# Fitting a minibinder to MbtF

The starting design is a 77-residue minibinder that rests its first two helices against MbtF from Desulfovibrio.

Target sequence: MRKFFAARQGVVLTFLLSVSGLAACGSKEEALPPDAQGMTVEVDFRPVHRCSRISPNIIVTNAPRGTAYFEVRLMEQEPVERLLGGGTWSHDGSGQIPEGGLTKLYSGPCPPAGKERRYVYAVSAMPFGGGQPLSVRTAEIFVEGK

Starting binder: QEEASGFSDEEWEEFFRLVLRLYRKNPSLAKSPKDYYLKQFATYLKSRYGMSDEEVEEFLKENFEEEEFLKELEEEQ

Computed backbone of the complex, before any changes:
Amino acid sequence: MRKFFAARQGVVLTFLLSVSGLAACGSKEEALPPDAQGMTVEVDFRPVHRCSRISPNIIVTNAPRGTAYFEVRLMEQEPVERLLGGGTWSHDGSGQIPEGGLTKLYSGPCPPAGKERRYVYAVSAMPFGGGQPLSVRTAEIFVEGK
Amino acid sequence: QEEASGFSDEEWEEFFRLVLRLYRKNPSLAKSPKDYYLKQFATYLKSRYGMSDEEVEEFLKENFEEEEFLKELEEEQ
Repeated sequence: MRKFFAARQGVVLTFLLSVSGLAACGSKEEALPPDAQGMTVEVDFRPVHRCSRISPNIIVTNAPRGTAYFEVRLMEQEPVERLLGGGTWSHDGSGQIPEGGLTKLYSGPCPPAGKERRYVYAVSAMPFGGGQPLSVRTAEIFVEGK
Repeated sequence: QEEASGFSDEEWEEFFRLVLRLYRKNPSLAKSPKDYYLKQFATYLKSRYGMSDEEVEEFLKENFEEEEFLKELEEEQ
């Protein structure tokens, strides 16, 4: 494929209804510690992660204090619930589990061609030494087979 | 007996760039970027099409265009 410098232009016309985020000066509610807001998980799943051992980028926000590492499990929900794989990732404070970080123990969604299946990434925030998770959150995606 | 297509051309190009990015972050993953790419491509063939190791090796021997790969590799520098 030849390089096309002009093909790099991203034209995004986004009509955003203005969300006037009031920047409340010194608001205590907006400055709550991460532990108080609860943990969330976002998975940047892209087509290239289908049928691949390269895991997507996963962002964990507000991991509980004392989190030493994350444990990730990928579950296929249909036709029956099945563990596809996962892995662990040391928490460096950022909450990022980088793309390809789980490759050794990970198998990505690979539904049959023409079928759409539901997949769940379960992320456990683990204390040093393991045991009971401090928090568990999930991210659900739908993947169509190609 | 319709065969559903695999990745689109754009998805294959994104896959190529992803594999190179990961290799550059950790060159110990393989002997070369080509070897790492073929390892990942082989994994795709086995997962998507259920190919055996022998079937994958034969497919790559007959169909891998090394000169085109090396050209694309140089363009991604």

Binder Phe7, Glu11 and Glu14 cover a patch formed by target Pro47, Val48 and Arg50. Farther along the first helix, Leu18 and Leu22 meet target Ile54, and Arg21 pairs with target Glu99. The second helix gathers Tyr44, Ser47 and Arg48 around target Cys51. Every structure and change in binding here comes from computation, not measurement.

## The first helix and its surroundings

Does changing binder glutamate 11 to isoleucine gain or lose predicted affinity? Glu11 lies against target Pro47 and forms a salt bridge with Arg50.

It loses a great deal, and the starting design stays. The variant cannot be placed reliably. A branched, hydrophobic side chain probably suits this spot beside an arginine poorly.

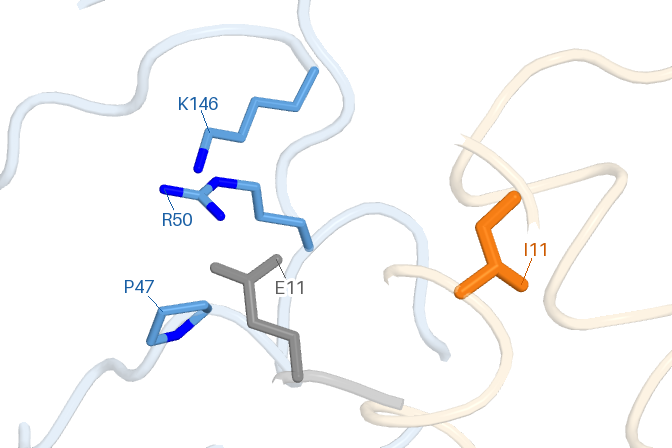
Glutamate 11 to isoleucine, with the old side chain gray, the new one orange, and target Pro47, Arg50 and Lys146 blue. Throughout, dashed lines are the polar contacts of just the one model drawn; a bond that most other predictions lack is treated as absent in the text.

How is predicted binding strength affected by glycine 6 to aspartate, glutamate 14 to tryptophan and leucine 22 to threonine? Gly6, in the opening loop, grazes target Lys146, while Glu14 meets target Val48 and Leu22 covers target Ile54 and Gly100.

It falls sharply, and the mutations are dropped. No dependable pose emerges. Bulk at 14 or polarity at 22 could be responsible, but the effects cannot be separated.

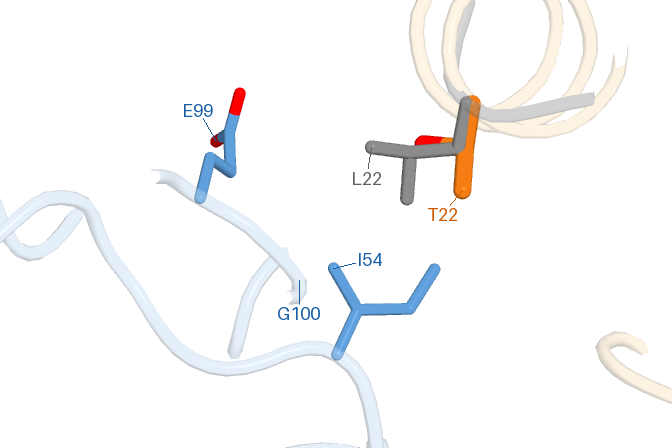
Leucine 22 to threonine beside target Ile54, Glu99 and Gly100.

Is the binder expected to hold on as well after changing phenylalanine 15 to tryptophan? This first-helix residue only brushes target Val48.

No, its predicted hold is far weaker, so Phe15 stays. The variant's placement is uncertain, and so faint a contact does not explain the loss. Perhaps the larger ring disturbs the binder's own packing.

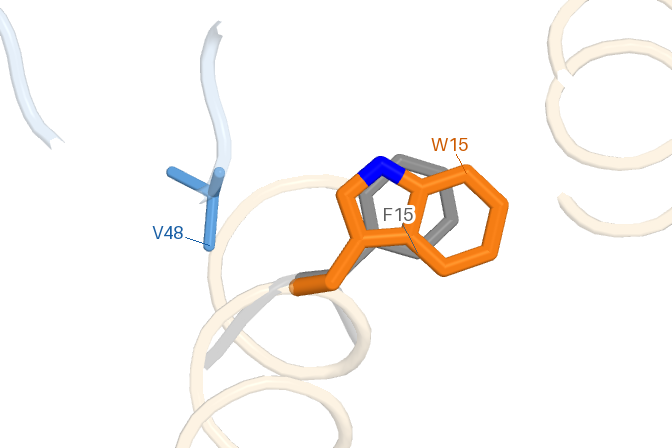
Phenylalanine 15 to tryptophan near target Val48.

Does computed affinity rise or fall with alanine 4 to arginine, phenylalanine 15 to serine and arginine 48 to glutamate? Ala4 and Phe15 skim target Ala113 and Val48, respectively. Arg48 rests on target Cys51 and hydrogen-bonds to the backbone of Lys146.

It falls a long way, and the set is discarded. There is no trustworthy pose to inspect. Glutamate cannot donate arginine's hydrogen bond, and serine removes an aromatic ring, so either may contribute.

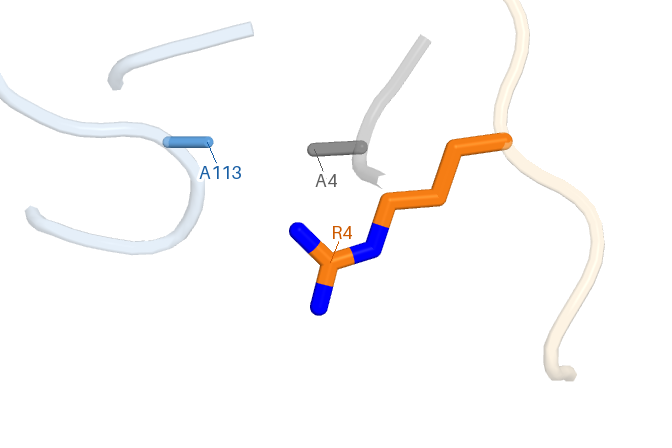
Alanine 4 to arginine near target Ala113.

What happens to modelled binding strength with glycine 6 to tryptophan, leucine 22 to valine and glutamate 75 to aspartate? Gly6 just reaches target Lys146, Leu22 sits on target Ile54 and Gly100, and Glu75, in the fourth helix, has no lasting contact.

It is about the same, and the start remains the best design so far. Val22 keeps leucine's partners, suggesting that a smaller hydrophobic residue can serve, while Trp6 and Asp75 do not engage. Binder Phe7 loses target Arg50, and Glu11 loses both Pro47 and its salt bridge, so that bridge alone may not explain the sensitivity of position 11.

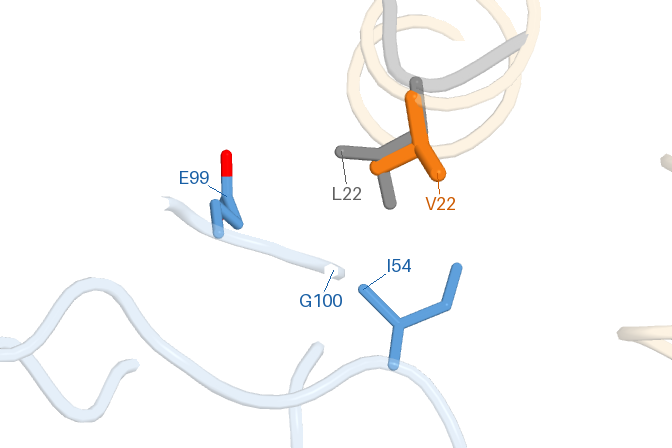
Leucine 22 to valine beside target Ile54, Glu99 and Gly100.

## The binder's loops and the target's Arg50 patch

Does the modelled binder grip as well with serine 5 to leucine and glutamate 65 to aspartate? Ser5 grazes target Lys146, and Glu65, in the loop before the fourth helix, has no regular target partner.

Yes, its predicted grip is far better, making this the best design so far. Asp65 lies against target Phe4, their backbones joined by a hydrogen bond, while Leu5 makes no stable contact. The binder shifts: Gly6 gains a backbone hydrogen bond to target Arg50, Arg48 reaches target Cys110, and Leu22 leaves target Gly100. This new seating plausibly explains the gain, though neither mutation can claim it alone.

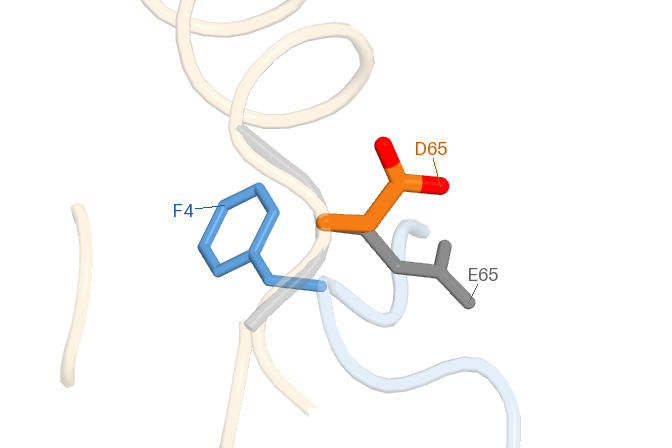
Glutamate 65 to aspartate beside target Phe4.

Is predicted affinity gained or lost with phenylalanine 7 to isoleucine and glutamate 14 to histidine? Phe7 spans target Pro47, Val48 and Arg50. Glu14 touches target Val48 and now forms a salt bridge with Arg46.

Much is lost, and neither mutation is kept. The variant finds no convincing pose. Giving up the broad ring, the negative charge or both is a likely cause.

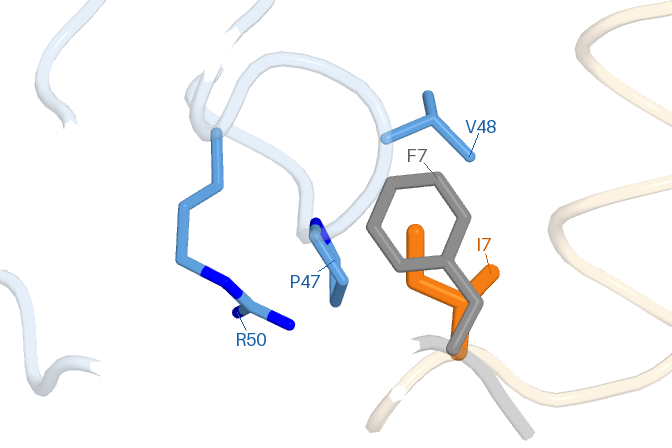
Phenylalanine 7 to isoleucine with target Pro47, Val48 and Arg50.

What does glutamate 11 to tyrosine do to computed binding strength? Glu11 still rests on target Pro47 and pairs with Arg50.

It decreases greatly, so Glu11 stays. The new contacts cannot be read reliably. With both isoleucine and tyrosine disfavored, the position seems to prefer a flexible, acidic side chain.

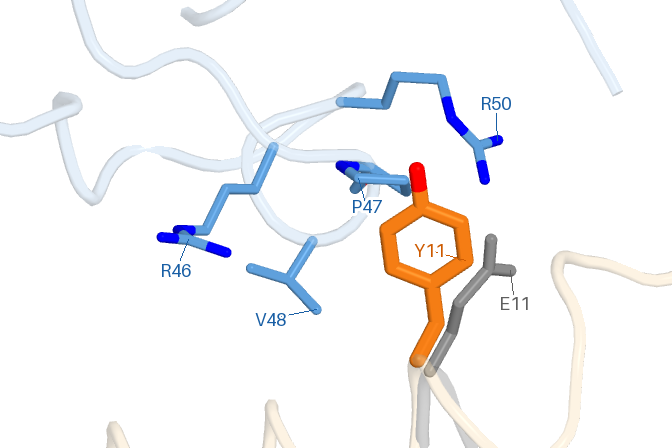
Glutamate 11 to tyrosine with target Arg46, Pro47, Val48 and Arg50.

## The face formed by the first two helices

Is the predicted hold as good after leucine 18 to valine, threonine 43 to arginine and arginine 48 to proline? Leu18 meets target Ile54 and Glu99, and Thr43 meets target Arg53. Arg48 contacts target Cys51, Cys110 and the Lys146 backbone.

No, it is much poorer, and the set is rejected. Without a credible pose, each mutation is suspect. Valine shortens a packing side chain, Arg43 brings like charge toward target Arg53, and proline tends to break helices.

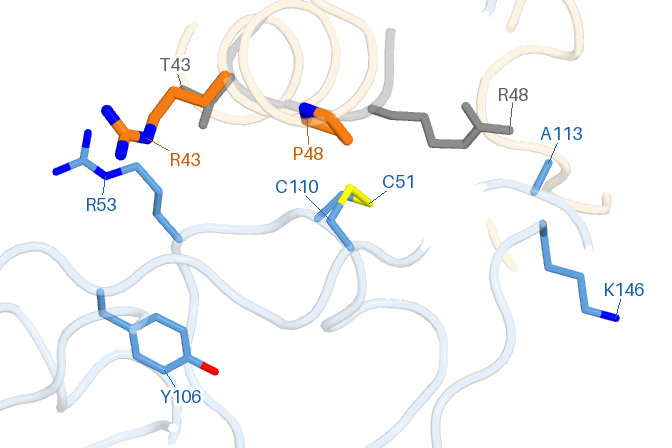
Arginine 48 to proline and threonine 43 to arginine with target Cys51, Arg53, Tyr106, Cys110, Ala113 and Lys146.

Do glutamate 3 to tyrosine and phenylalanine 15 to leucine raise or lower expected affinity? Glu3, in the opening loop, only skims target Lys146, as Phe15 does target Val48.

They lower it steeply and are left behind. The pose moves, Tyr3 finds no lasting partner, and Leu15 brushes target Val48 and Ile54. These contacts do not explain the loss, although Phe15 has again been replaced.

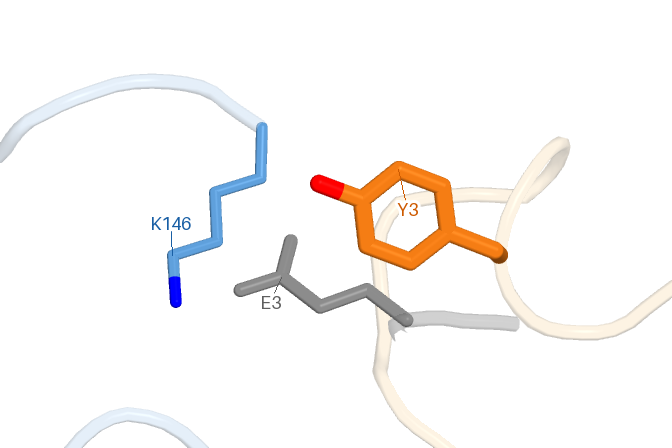
Glutamate 3 to tyrosine near target Lys146.

How does predicted binding strength respond to glutamate 11 to leucine, glutamate 13 to isoleucine and phenylalanine 15 to isoleucine? Glu11 engages target Pro47 and Arg50, Glu13 has no consistent contact, and Phe15 grazes target Val48.

It drops heavily, and none is carried forward. The variant's position is unresolved. The result fits the earlier single mutations at 11 and 15 but says little about 13.

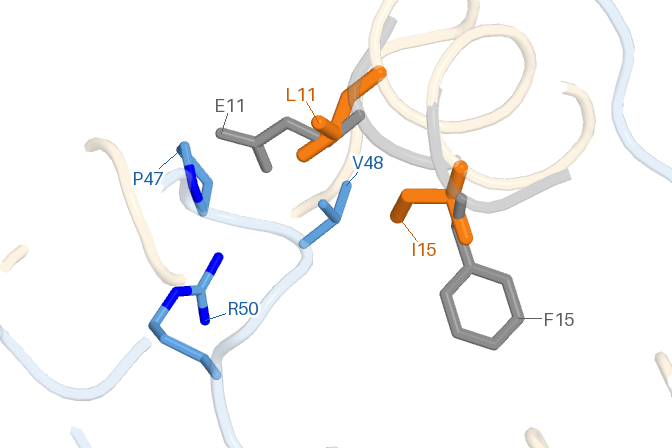
Glutamate 11 to leucine and phenylalanine 15 to isoleucine with target Pro47, Val48 and Arg50.

Is the binder predicted to hold as well with arginine 48 to lysine, aspartate 65 to serine and glutamate 72 to alanine? Arg48 contacts target Cys51, Cys110 and Lys146. Asp65 and the fourth helix's Glu72 lie against target Phe4, with Asp65 adding its backbone hydrogen bond.

Yes, and even better, so this becomes the best design so far. In a shifted pose, Lys48 keeps target Cys51 and the bond to Lys146 but loses Cys110, while Ser65 and Ala72 make no firm contact. The contacts leave the gain unexplained.

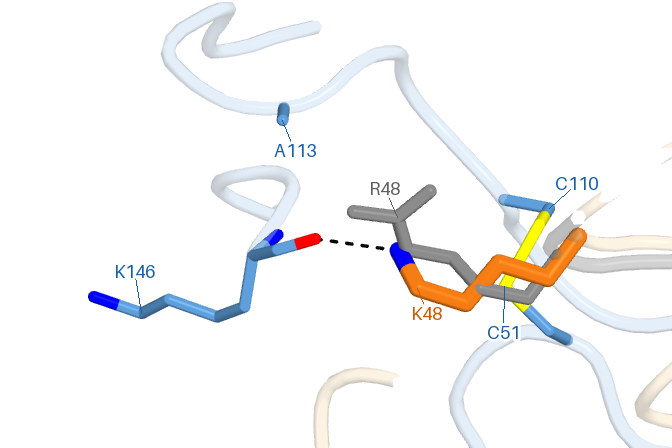
Arginine 48 to lysine with target Cys51, Cys110, Ala113 and Lys146.

Does threonine 43 to serine gain or lose modelled affinity? Thr43 leans on target Arg53 from the second helix.

It gains, and the variant is now the best design so far. Ser43 still meets target Arg53. Serine keeps the hydroxyl and sheds a methyl group, which may ease the fit.

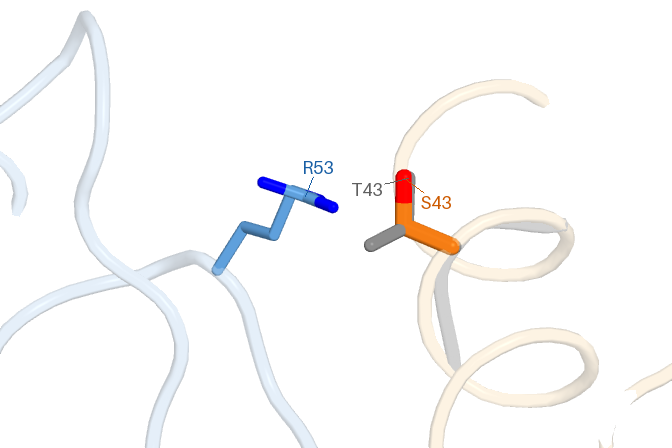
Threonine 43 to serine beside target Arg53.

What is the effect on computed binding strength of glutamate 14 to aspartate, tyrosine 44 to phenylalanine and tyrosine 49 to glutamine? Glu14 pairs with target Arg46 and touches Val48, Tyr44 rests on target Cys51, and Tyr49 has no settled contact.

It decreases sharply, and the set is dropped. No pose is well supported. A shorter reach at 14, the missing hydroxyl at 44 or altered internal packing at 49 could each matter.

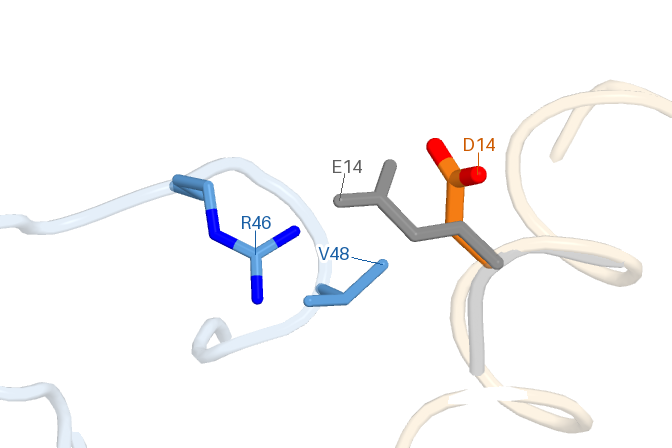
Glutamate 14 to aspartate with target Arg46 and Val48.

## The target's Ile54 patch and the binder's ends

Does the modelled hold stay as good with glutamate 2 to glutamine, leucine 22 to glycine and glutamate 75 to proline? Glu2 has no regular partner, Leu22 again covers target Ile54 and Gly100, and Glu75 brushes target Lys3.

No, it is far weaker, and the mutations are discarded. The variant has no reliable placement. Glycine removes a hydrophobic contact, and both glycine and proline may destabilize their helices.

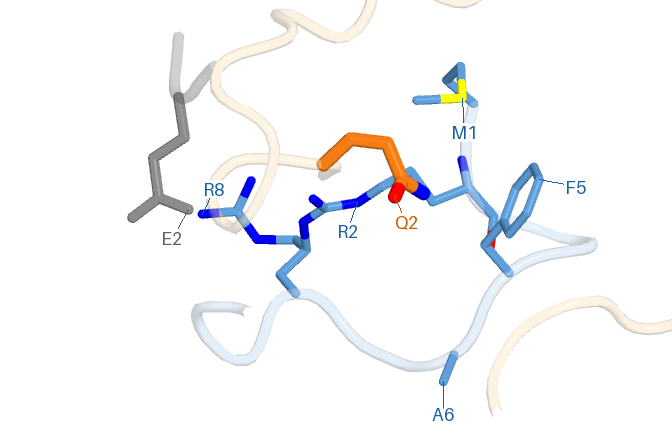
Glutamate 2 to glutamine with target Met1, Arg2, Phe5, Ala6 and Arg8.

Does leucine 18 to isoleucine gain or lose predicted affinity? Leu18 sits against target Ile54 and Glu99.

Neither; it is about unchanged, and Leu18 stays. Ile18 keeps those partners and adds target Val48. Binder Phe15 settles onto target Val48 and Ile54, and Arg21 escapes the like charge of target Arg46, but Gln40 loses target Ile54. The changes in this step may roughly cancel.

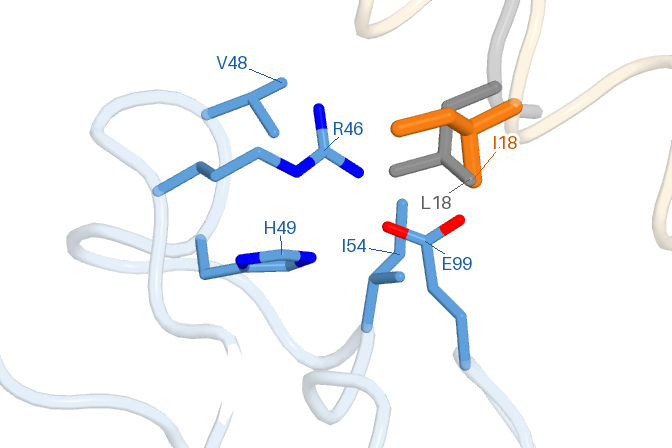
Leucine 18 to isoleucine with target Arg46, Val48, His49, Ile54 and Glu99.

## The whole interface

The best design overall is predicted to bind far better than the start. It carries serine 5 to leucine, threonine 43 to serine, arginine 48 to lysine, glutamate 65 to serine and glutamate 72 to alanine.

Final binder: QEEALGFSDEEWEEFFRLVLRLYRKNPSLAKSPKDYYLKQFASYLKSKYGMSDEEVEEFLKENFSEEEFLKALEEEQ

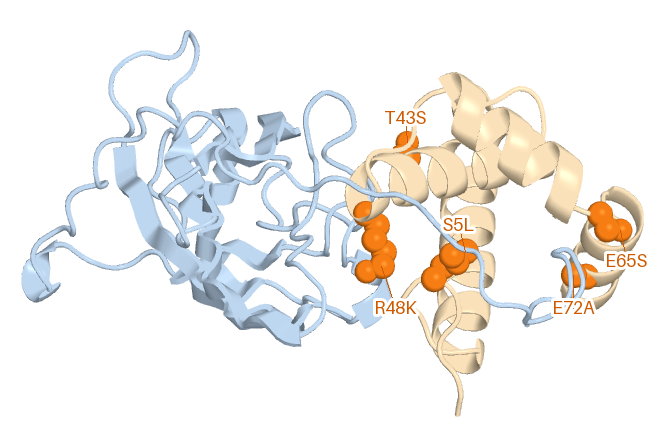
The final complex, with the target pale blue, the binder pale orange and side chains that differ from the start as orange spheres.

In this model, Lys48 again reaches target Cys110, Ser65 and Ala72 both meet target Phe4, and the backbone hydrogen bond at 65 is back. Binder Phe16, Tyr37, Phe41, Phe59, Phe64 and Phe69 offer an aromatic surface to target Phe4 and Phe5, though no step tests them.

The predictions favor glutamates at binder positions 11 and 14, facing target Arg50 and Arg46, and phenylalanines at 7 and 15. Single mutations support 11 and 15, while the evidence for 7 and 14 comes from combinations. Over target Ile54 they favor aliphatic side chains, with leucine or isoleucine at 18 and leucine or apparently valine at 22. On the second helix they favor a small serine at 43 against target Arg53, with Tyr44 and a long, basic hydrogen-bond donor at 48 beside target Cys51. They argue against hydrophobic or aromatic residues at 11, against replacing Phe15 and, less directly, against glycine or proline in the helices.